# An antibody interface on zebrafish SUMO1

The surface this antibody covers on zebrafish small ubiquitin-related modifier 1 (SUMO1) spans part of a β-sheet, the adjoining loops and short helical segments. It mixes acidic and basic side chains with exposed backbone and a few hydrophobic residues. The binder is an Fv, the paired variable domains of a heavy and a light chain.

Target sequence: MSDTETKPSSDGGEKKDGEYIKLKVIGQDNSEIHFKVKMTTHLKKLKESYSQRQGVPVNSLRFLFEGQRITDNLTPKELGMEDEDVIEVYQEQTGG

Starting design: VH: QVQLQQSGPRLVRPSQTLSLTCAISGDSITSERLYWSWIRQSPSRGLEWLGRTLVYKRQKNYYAVSVKSRITVNPDTSRNQFTLQLNSVTPEDTALYYCARQLYEWGTTDYFDYWGQGTLVTVSS VL: QSALTQPASVSGSPGQSITISCTGTSSDVGRYMIVSWYQQHPDKAPKVLLYDDSKRASGVSSRFSGSKSGNTASLTISGLQAEDQADYHCSSQLLPERNVFGGGTKLTVL

Residues are numbered sequentially along each chain. Every structure and outcome here comes from computational prediction, with no experiment behind it. Each variant carries one or more swaps and is compared with the parent, meaning the best design so far.

## The charged side chains

The first variant, light-chain p.Asp52Gln, makes predicted affinity fall sharply. In the parent, this CDR-L2 aspartate forms a salt bridge with target Arg62. Glutamine can hydrogen-bond but has no charge, and the variant cannot be placed reliably on the target, which suggests that the charge matters.

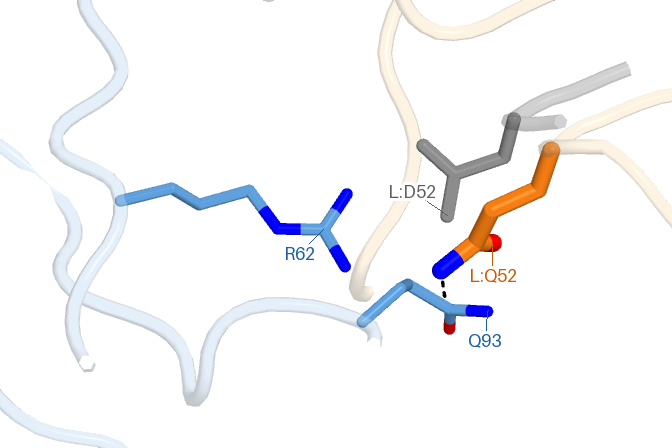
Light-chain p.Asp52Gln, with the old side chain in gray, the new one in orange, and target Arg62 and Gln93 in blue. Throughout, dashed lines are the polar contacts of just the one model drawn; only those that persist from model to model count as bonds in the text.

With heavy-chain p.Lys60Tyr, predicted affinity also falls far below the parent's. The CDR-H2 lysine pairs with target Glu66, a salt bridge that a neutral ring cannot make. Its loss is a likely cause, although the new complex is too uncertain to show where the tyrosine sits.

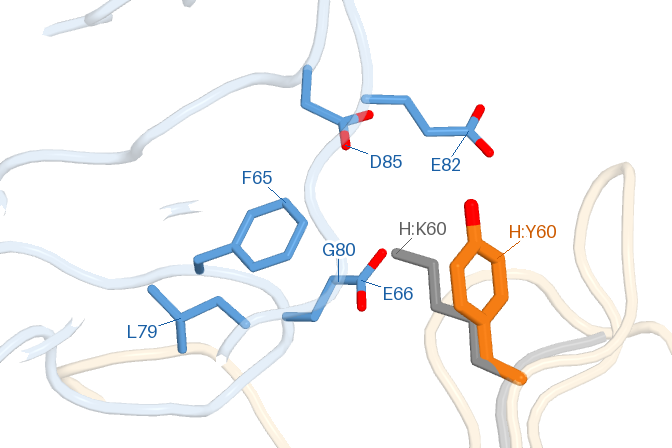
Heavy-chain p.Lys60Tyr, laid onto the parent's pose, with target Phe65, Glu66, Leu79, Gly80, Glu82 and Asp85.

Heavy-chain p.Arg33Tyr/p.Tyr104Arg brings a large fall in predicted affinity. The parent's Arg33, in CDR-H1, forms a salt bridge with target Glu88, while its Tyr104, in CDR-H3, lies against target Glu66 and Gly67. Exchanging charge and ring between these sites leaves no dependable binding mode, and either swap could be responsible.

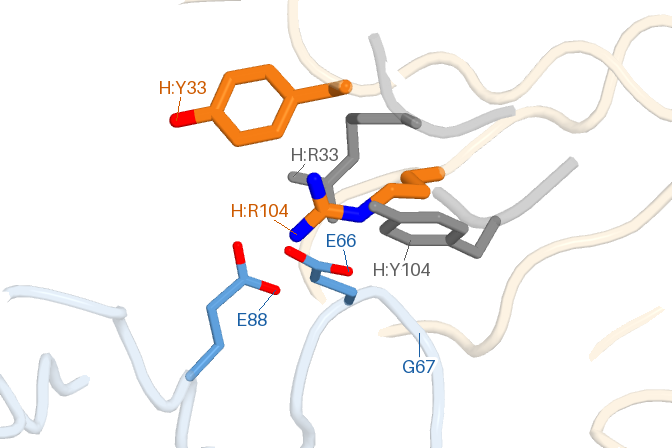
Heavy-chain p.Arg33Tyr/p.Tyr104Arg with target Glu66, Gly67 and Glu88.

## The CDR3 loops and their neighbours

Light-chain p.Pro96Thr leaves predicted affinity about level. The CDR-L3 proline rests on target Leu79, whereas threonine finds no lasting partner. New contacts elsewhere may compensate: heavy-chain Lys60 pairs with target Asp85, heavy-chain Trp106 meets target Gly27, and light-chain Arg98 hydrogen-bonds to target Gln68. The swap is not kept.

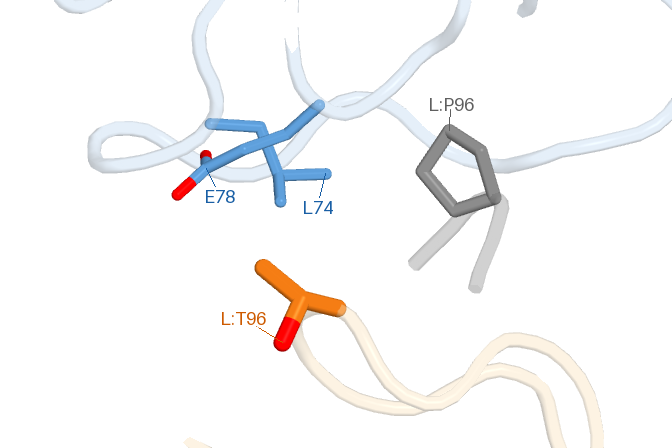
Light-chain p.Pro96Thr, with the parent laid onto the new pose, beside target Leu74 and Glu78.

For heavy-chain p.Gly107Ile/p.Thr109Val / light-chain p.Pro96Thr, predicted affinity falls steeply. In the parent, the Gly107 backbone hydrogen-bonds to target Arg62 and Tyr90, and Thr109 grazes target Leu64, Gly67 and Arg69. The variant's placement is unresolved. Since the proline swap is tolerated alone, suspicion rests on the CDR-H3 pair, perhaps because isoleucine needs room that glycine does not.

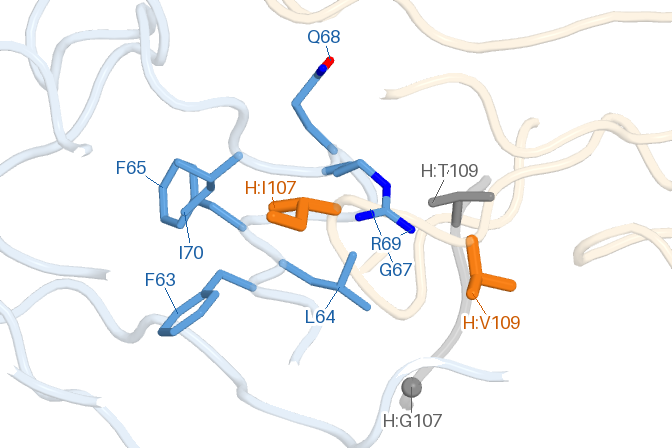
Heavy-chain p.Gly107Ile/p.Thr109Val, laid onto the parent's pose, with target Phe63, Leu64, Phe65, Gly67, Gln68, Arg69 and Ile70.

Heavy-chain p.Tyr104His / light-chain p.Gln93Ser gives a much lower predicted affinity. One swap shrinks the ring lying on target Glu66 and Gly67, and the other shortens a side chain that touches and hydrogen-bonds to target Gln68. Together they may withdraw too much support from this target loop, but there is no trustworthy complex to confirm it.

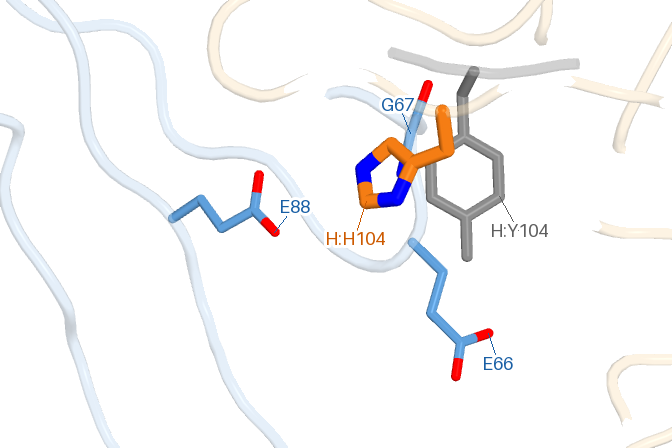
Heavy-chain p.Tyr104His with target Glu66, Gly67 and Glu88.

In the variant heavy-chain p.Arg58Asn/p.Trp106Ile / light-chain p.Asp52Tyr, predicted affinity falls heavily. The swaps remove the arginine paired with target Glu82, the tryptophan covering target Glu88 and Tyr90, and the aspartate paired with target Arg62. No clear docking emerges. Judging by the first variant, losing the aspartate could be enough, so little can be inferred about the other two positions.

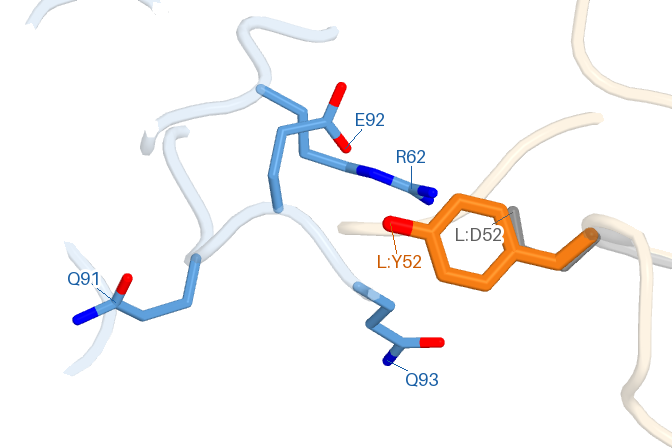
Light-chain p.Asp52Tyr, laid onto the parent's pose, with target Arg62, Gln91, Glu92 and Gln93.

## Around the target loop from Glu66 to Arg69

With light-chain p.Ile34Asp, predicted affinity rises sharply. The CDR-L1 isoleucine simply leans on target Arg69, whereas aspartate forms salt bridges with target Arg62 and Arg69. Heavy-chain Trp106 also gains contact with target Ile26. A carboxylate appears to suit this basic patch much better than a hydrocarbon does, and the variant becomes the parent.

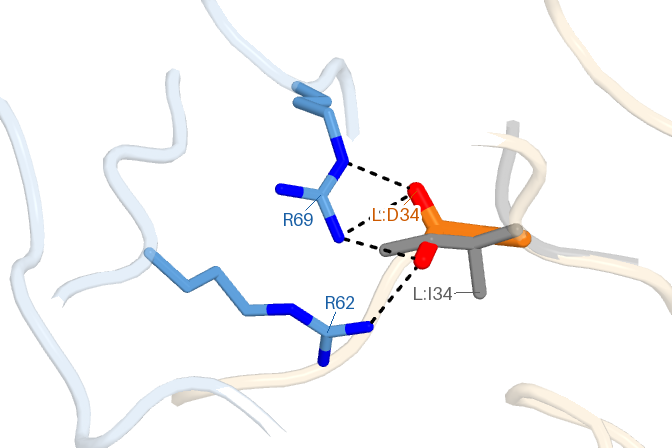
Light-chain p.Ile34Asp with target Arg62 and Arg69.

Heavy-chain p.Leu54Met / light-chain p.Gln93Ile makes little difference to predicted affinity. In CDR-H2, methionine fits against target Glu66, which leucine only skims. Isoleucine stays against target Gln68 but cannot make glutamine's hydrogen bond. The effects may be small or may cancel, and the parent stands.

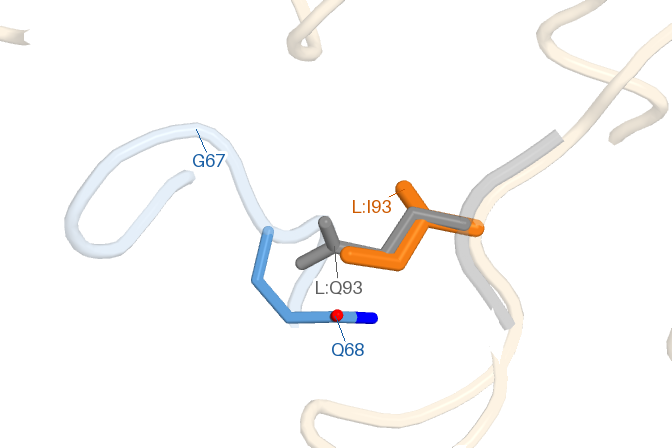
Light-chain p.Gln93Ile with target Gly67 and Gln68.

After heavy-chain p.Tyr104Ala, predicted affinity falls. Alanine scarcely reaches target Glu66 and Gly67, which the ring covered. Nearby, the hydrogen bond from heavy-chain Tyr35 moves from the backbone of target Glu66 to its side chain, heavy-chain Trp106 leaves target Ile26, and light-chain Leu94 loses its backbone hydrogen bond to target Gln68. The ring probably steadies its neighbours as well as supplying a flat packing surface.

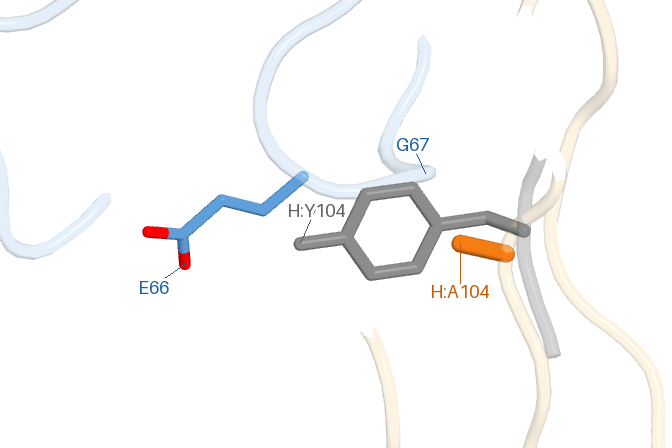
Heavy-chain p.Tyr104Ala with target Glu66 and Gly67.

Combining heavy-chain p.Arg33Asn / light-chain p.Leu95Gln produces a steep fall in predicted affinity. Asparagine cannot keep the salt bridge to target Glu88, and glutamine puts a polar group where leucine lightly brushes target Gln68 and Leu74. The modelled complex is unreliable, and the two effects cannot be separated.

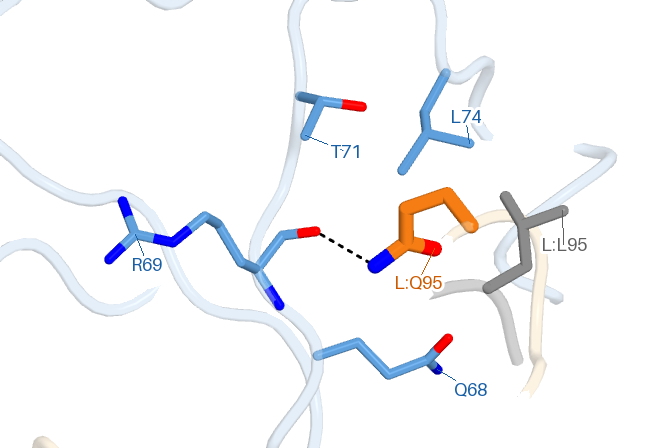
Light-chain p.Leu95Gln with target Gln68, Arg69, Thr71 and Leu74.

## The target strand at Glu88 and Tyr90, and nearby loops

With heavy-chain p.Trp106Arg / light-chain p.Gln93Leu, predicted affinity holds roughly steady. Tryptophan's packing against target Ile26, Glu88 and Tyr90 gives way to glancing contact between arginine and the latter two. The leucine lies against target Gln68 and hydrogen-bonds to it through its own backbone, while heavy-chain Lys60 gains a salt bridge to target Asp85. Both old side chains seem replaceable, though neither swap is adopted here.

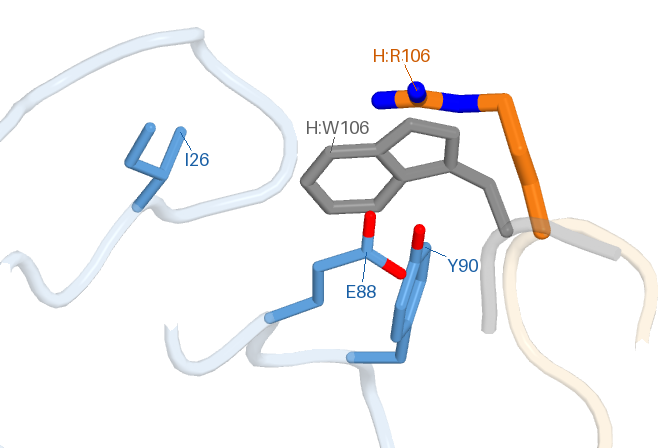
Heavy-chain p.Trp106Arg with target Ile26, Glu88 and Tyr90.

For heavy-chain p.Trp106Arg/p.Asp110Leu, predicted affinity rises. This time the new arginine forms a salt bridge with target Glu88, as heavy-chain Arg33 gives up its own. The leucine preserves a backbone-to-backbone hydrogen bond with target Gly67 and adds packing there. Light-chain Pro96 gains contact with target Leu74, while light-chain Leu94 loses its bond to target Gln68.

Comparison with the previous variant points toward the leucine, which also removes a negative charge near an acidic part of the target. However, that swap is never tested alone, and the arginine behaves differently in the two settings. Both swaps pass into the new parent.

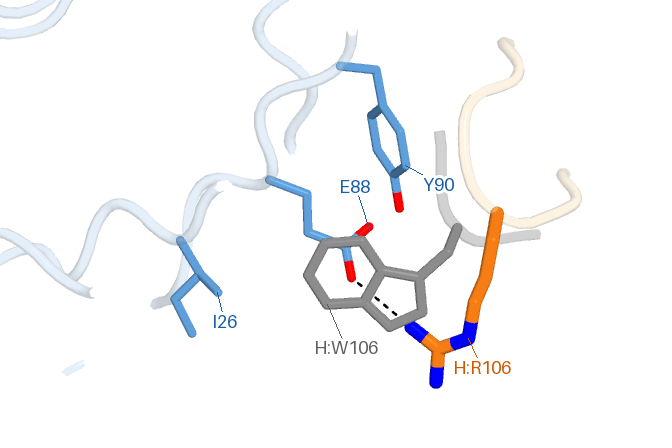
Heavy-chain p.Trp106Arg beside target Ile26, Glu88 and Tyr90.

Heavy-chain p.Tyr35Ser/p.Tyr104Val causes predicted affinity to fall. Serine loses the hydrogen bond to the backbone of target Glu66, and valine keeps contact only with target Gly67. Heavy-chain Lys60, Tyr62 and Leu110 also lose their hydrogen bonds to the target backbone at Gly80, Leu79 and Gly67, respectively. Contacts gained with target Glu66, Gln68 and Glu88 evidently do not compensate. The result agrees with the alanine variant at heavy-chain position 104, though the serine may contribute.

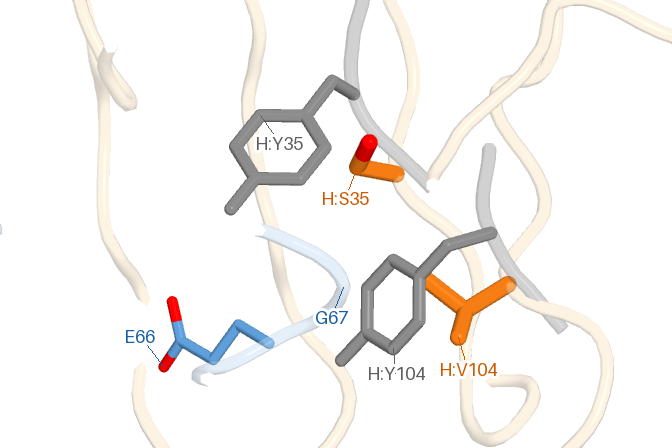
Heavy-chain p.Tyr35Ser/p.Tyr104Val with target Glu66 and Gly67.

Under heavy-chain p.Leu54Ala / light-chain p.Pro96Ile, predicted affinity is essentially unchanged. Neither new residue holds a contact, although the leucine skimmed target Glu66 and the proline sat against target Gln68, Leu74 and Leu79. A hydrogen bond to the backbone of target Gly80 passes from heavy-chain Lys60 to heavy-chain Arg58. The proline's packing again looks dispensable, and the parent is retained.

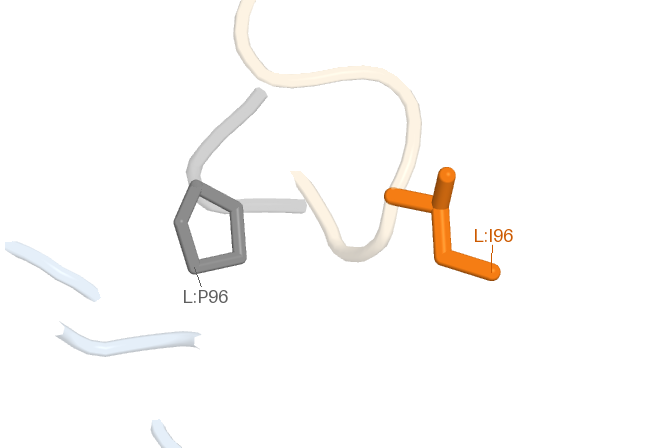
Light-chain p.Pro96Ile, with the parent laid onto the new pose and no target residue near enough to draw.

Heavy-chain p.Lys60Val/p.Gly107Tyr/p.Thr108Asn sends predicted affinity far down. Valine cannot reproduce lysine's bonds to target Glu66 and Gly80. Tyrosine adds bulk where the glycine backbone bonds to target Arg62, and asparagine replaces a threonine in slight contact with target Arg62, Leu64 and Gly67. No credible arrangement is found, as in the earlier variants that replace this lysine or this glycine.

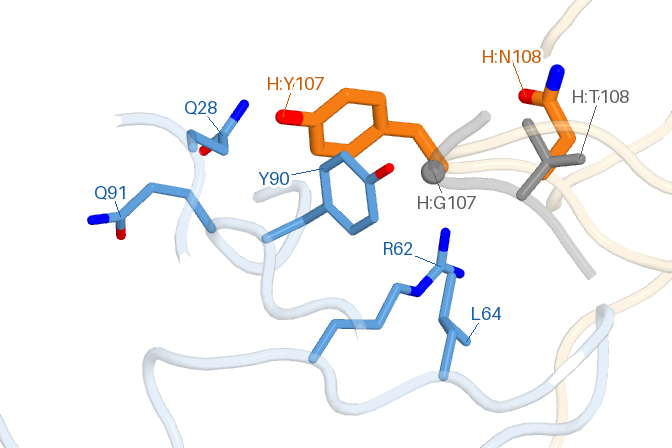
Heavy-chain p.Gly107Tyr/p.Thr108Asn, laid onto the parent's pose, with target Gln28, Arg62, Leu64, Tyr90 and Gln91.

With heavy-chain p.Tyr35Phe/p.Arg106Leu / light-chain p.Arg31Tyr, predicted affinity rises. Phenylalanine lacks the hydroxyl that bonded to the backbone of target Glu66, and leucine trades a salt bridge for faint contact with target Glu88 and Tyr90. The new light-chain tyrosine has no stable partner, where arginine grazed target Asn59. Light-chain Leu94 does recover its backbone hydrogen bond to target Gln68, but the contacts do not readily explain the gain. All three swaps are kept.

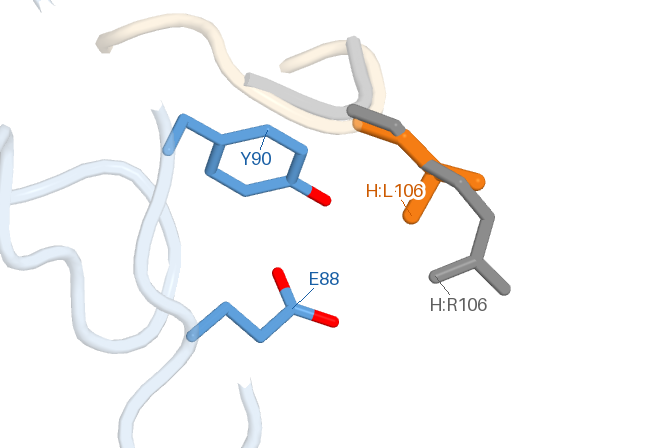
Heavy-chain p.Arg106Leu with target Glu88 and Tyr90.

## The whole interface

This last variant is the best of the series, with a confidently modelled interface and a predicted affinity far above that of the starting design. Relative to the start, it carries heavy-chain p.Tyr35Phe/p.Trp106Leu/p.Asp110Leu / light-chain p.Arg31Tyr/p.Ile34Asp.

Final design: VH: QVQLQQSGPRLVRPSQTLSLTCAISGDSITSERLFWSWIRQSPSRGLEWLGRTLVYKRQKNYYAVSVKSRITVNPDTSRNQFTLQLNSVTPEDTALYYCARQLYELGTTLYFDYWGQGTLVTVSS VL: QSALTQPASVSGSPGQSITISCTGTSSDVGYYMDVSWYQQHPDKAPKVLLYDDSKRASGVSSRFSGSKSGNTASLTISGLQAEDQADYHCSSQLLPERNVFGGGTKLTVL

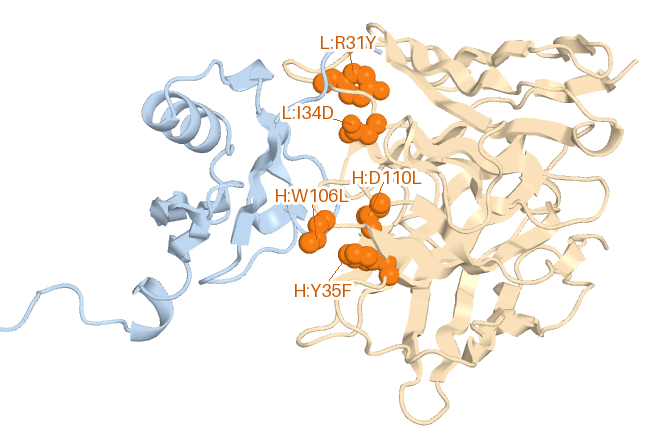
The final complex, with the target in pale blue, the binder in pale orange, and side chains that differ from the start as orange spheres.

The predictions favor a binder that matches the target's charges patch by patch. Aspartates at light-chain positions 34 and 52 meet the basic patch of target Arg62 and Arg69, and heavy-chain Lys60 meets target Glu66. Each is supported by a single-swap variant. Heavy-chain Arg58 likewise pairs with target Glu82, although its contribution is never isolated.

They also favor a close fit around the target loop from Glu66 to Gln68, supplied by the aromatic ring of heavy-chain Tyr104, the nonpolar heavy-chain Leu110 and hydrogen bonds from the binder's backbone. Heavy-chain Gly107 is probably best left without a side chain, and heavy-chain Arg33 and light-chain Leu95 are prudent to keep, though the evidence for these and for Leu110 comes from combined swaps. Heavy-chain positions 54 and 106 and light-chain positions 93 and 96 accept quite different side chains.

On these predictions, the changes to avoid are neutralizing the partners of target Arg62 and Glu66, shrinking heavy-chain Tyr104, and crowding CDR-H3 where its backbone approaches the target.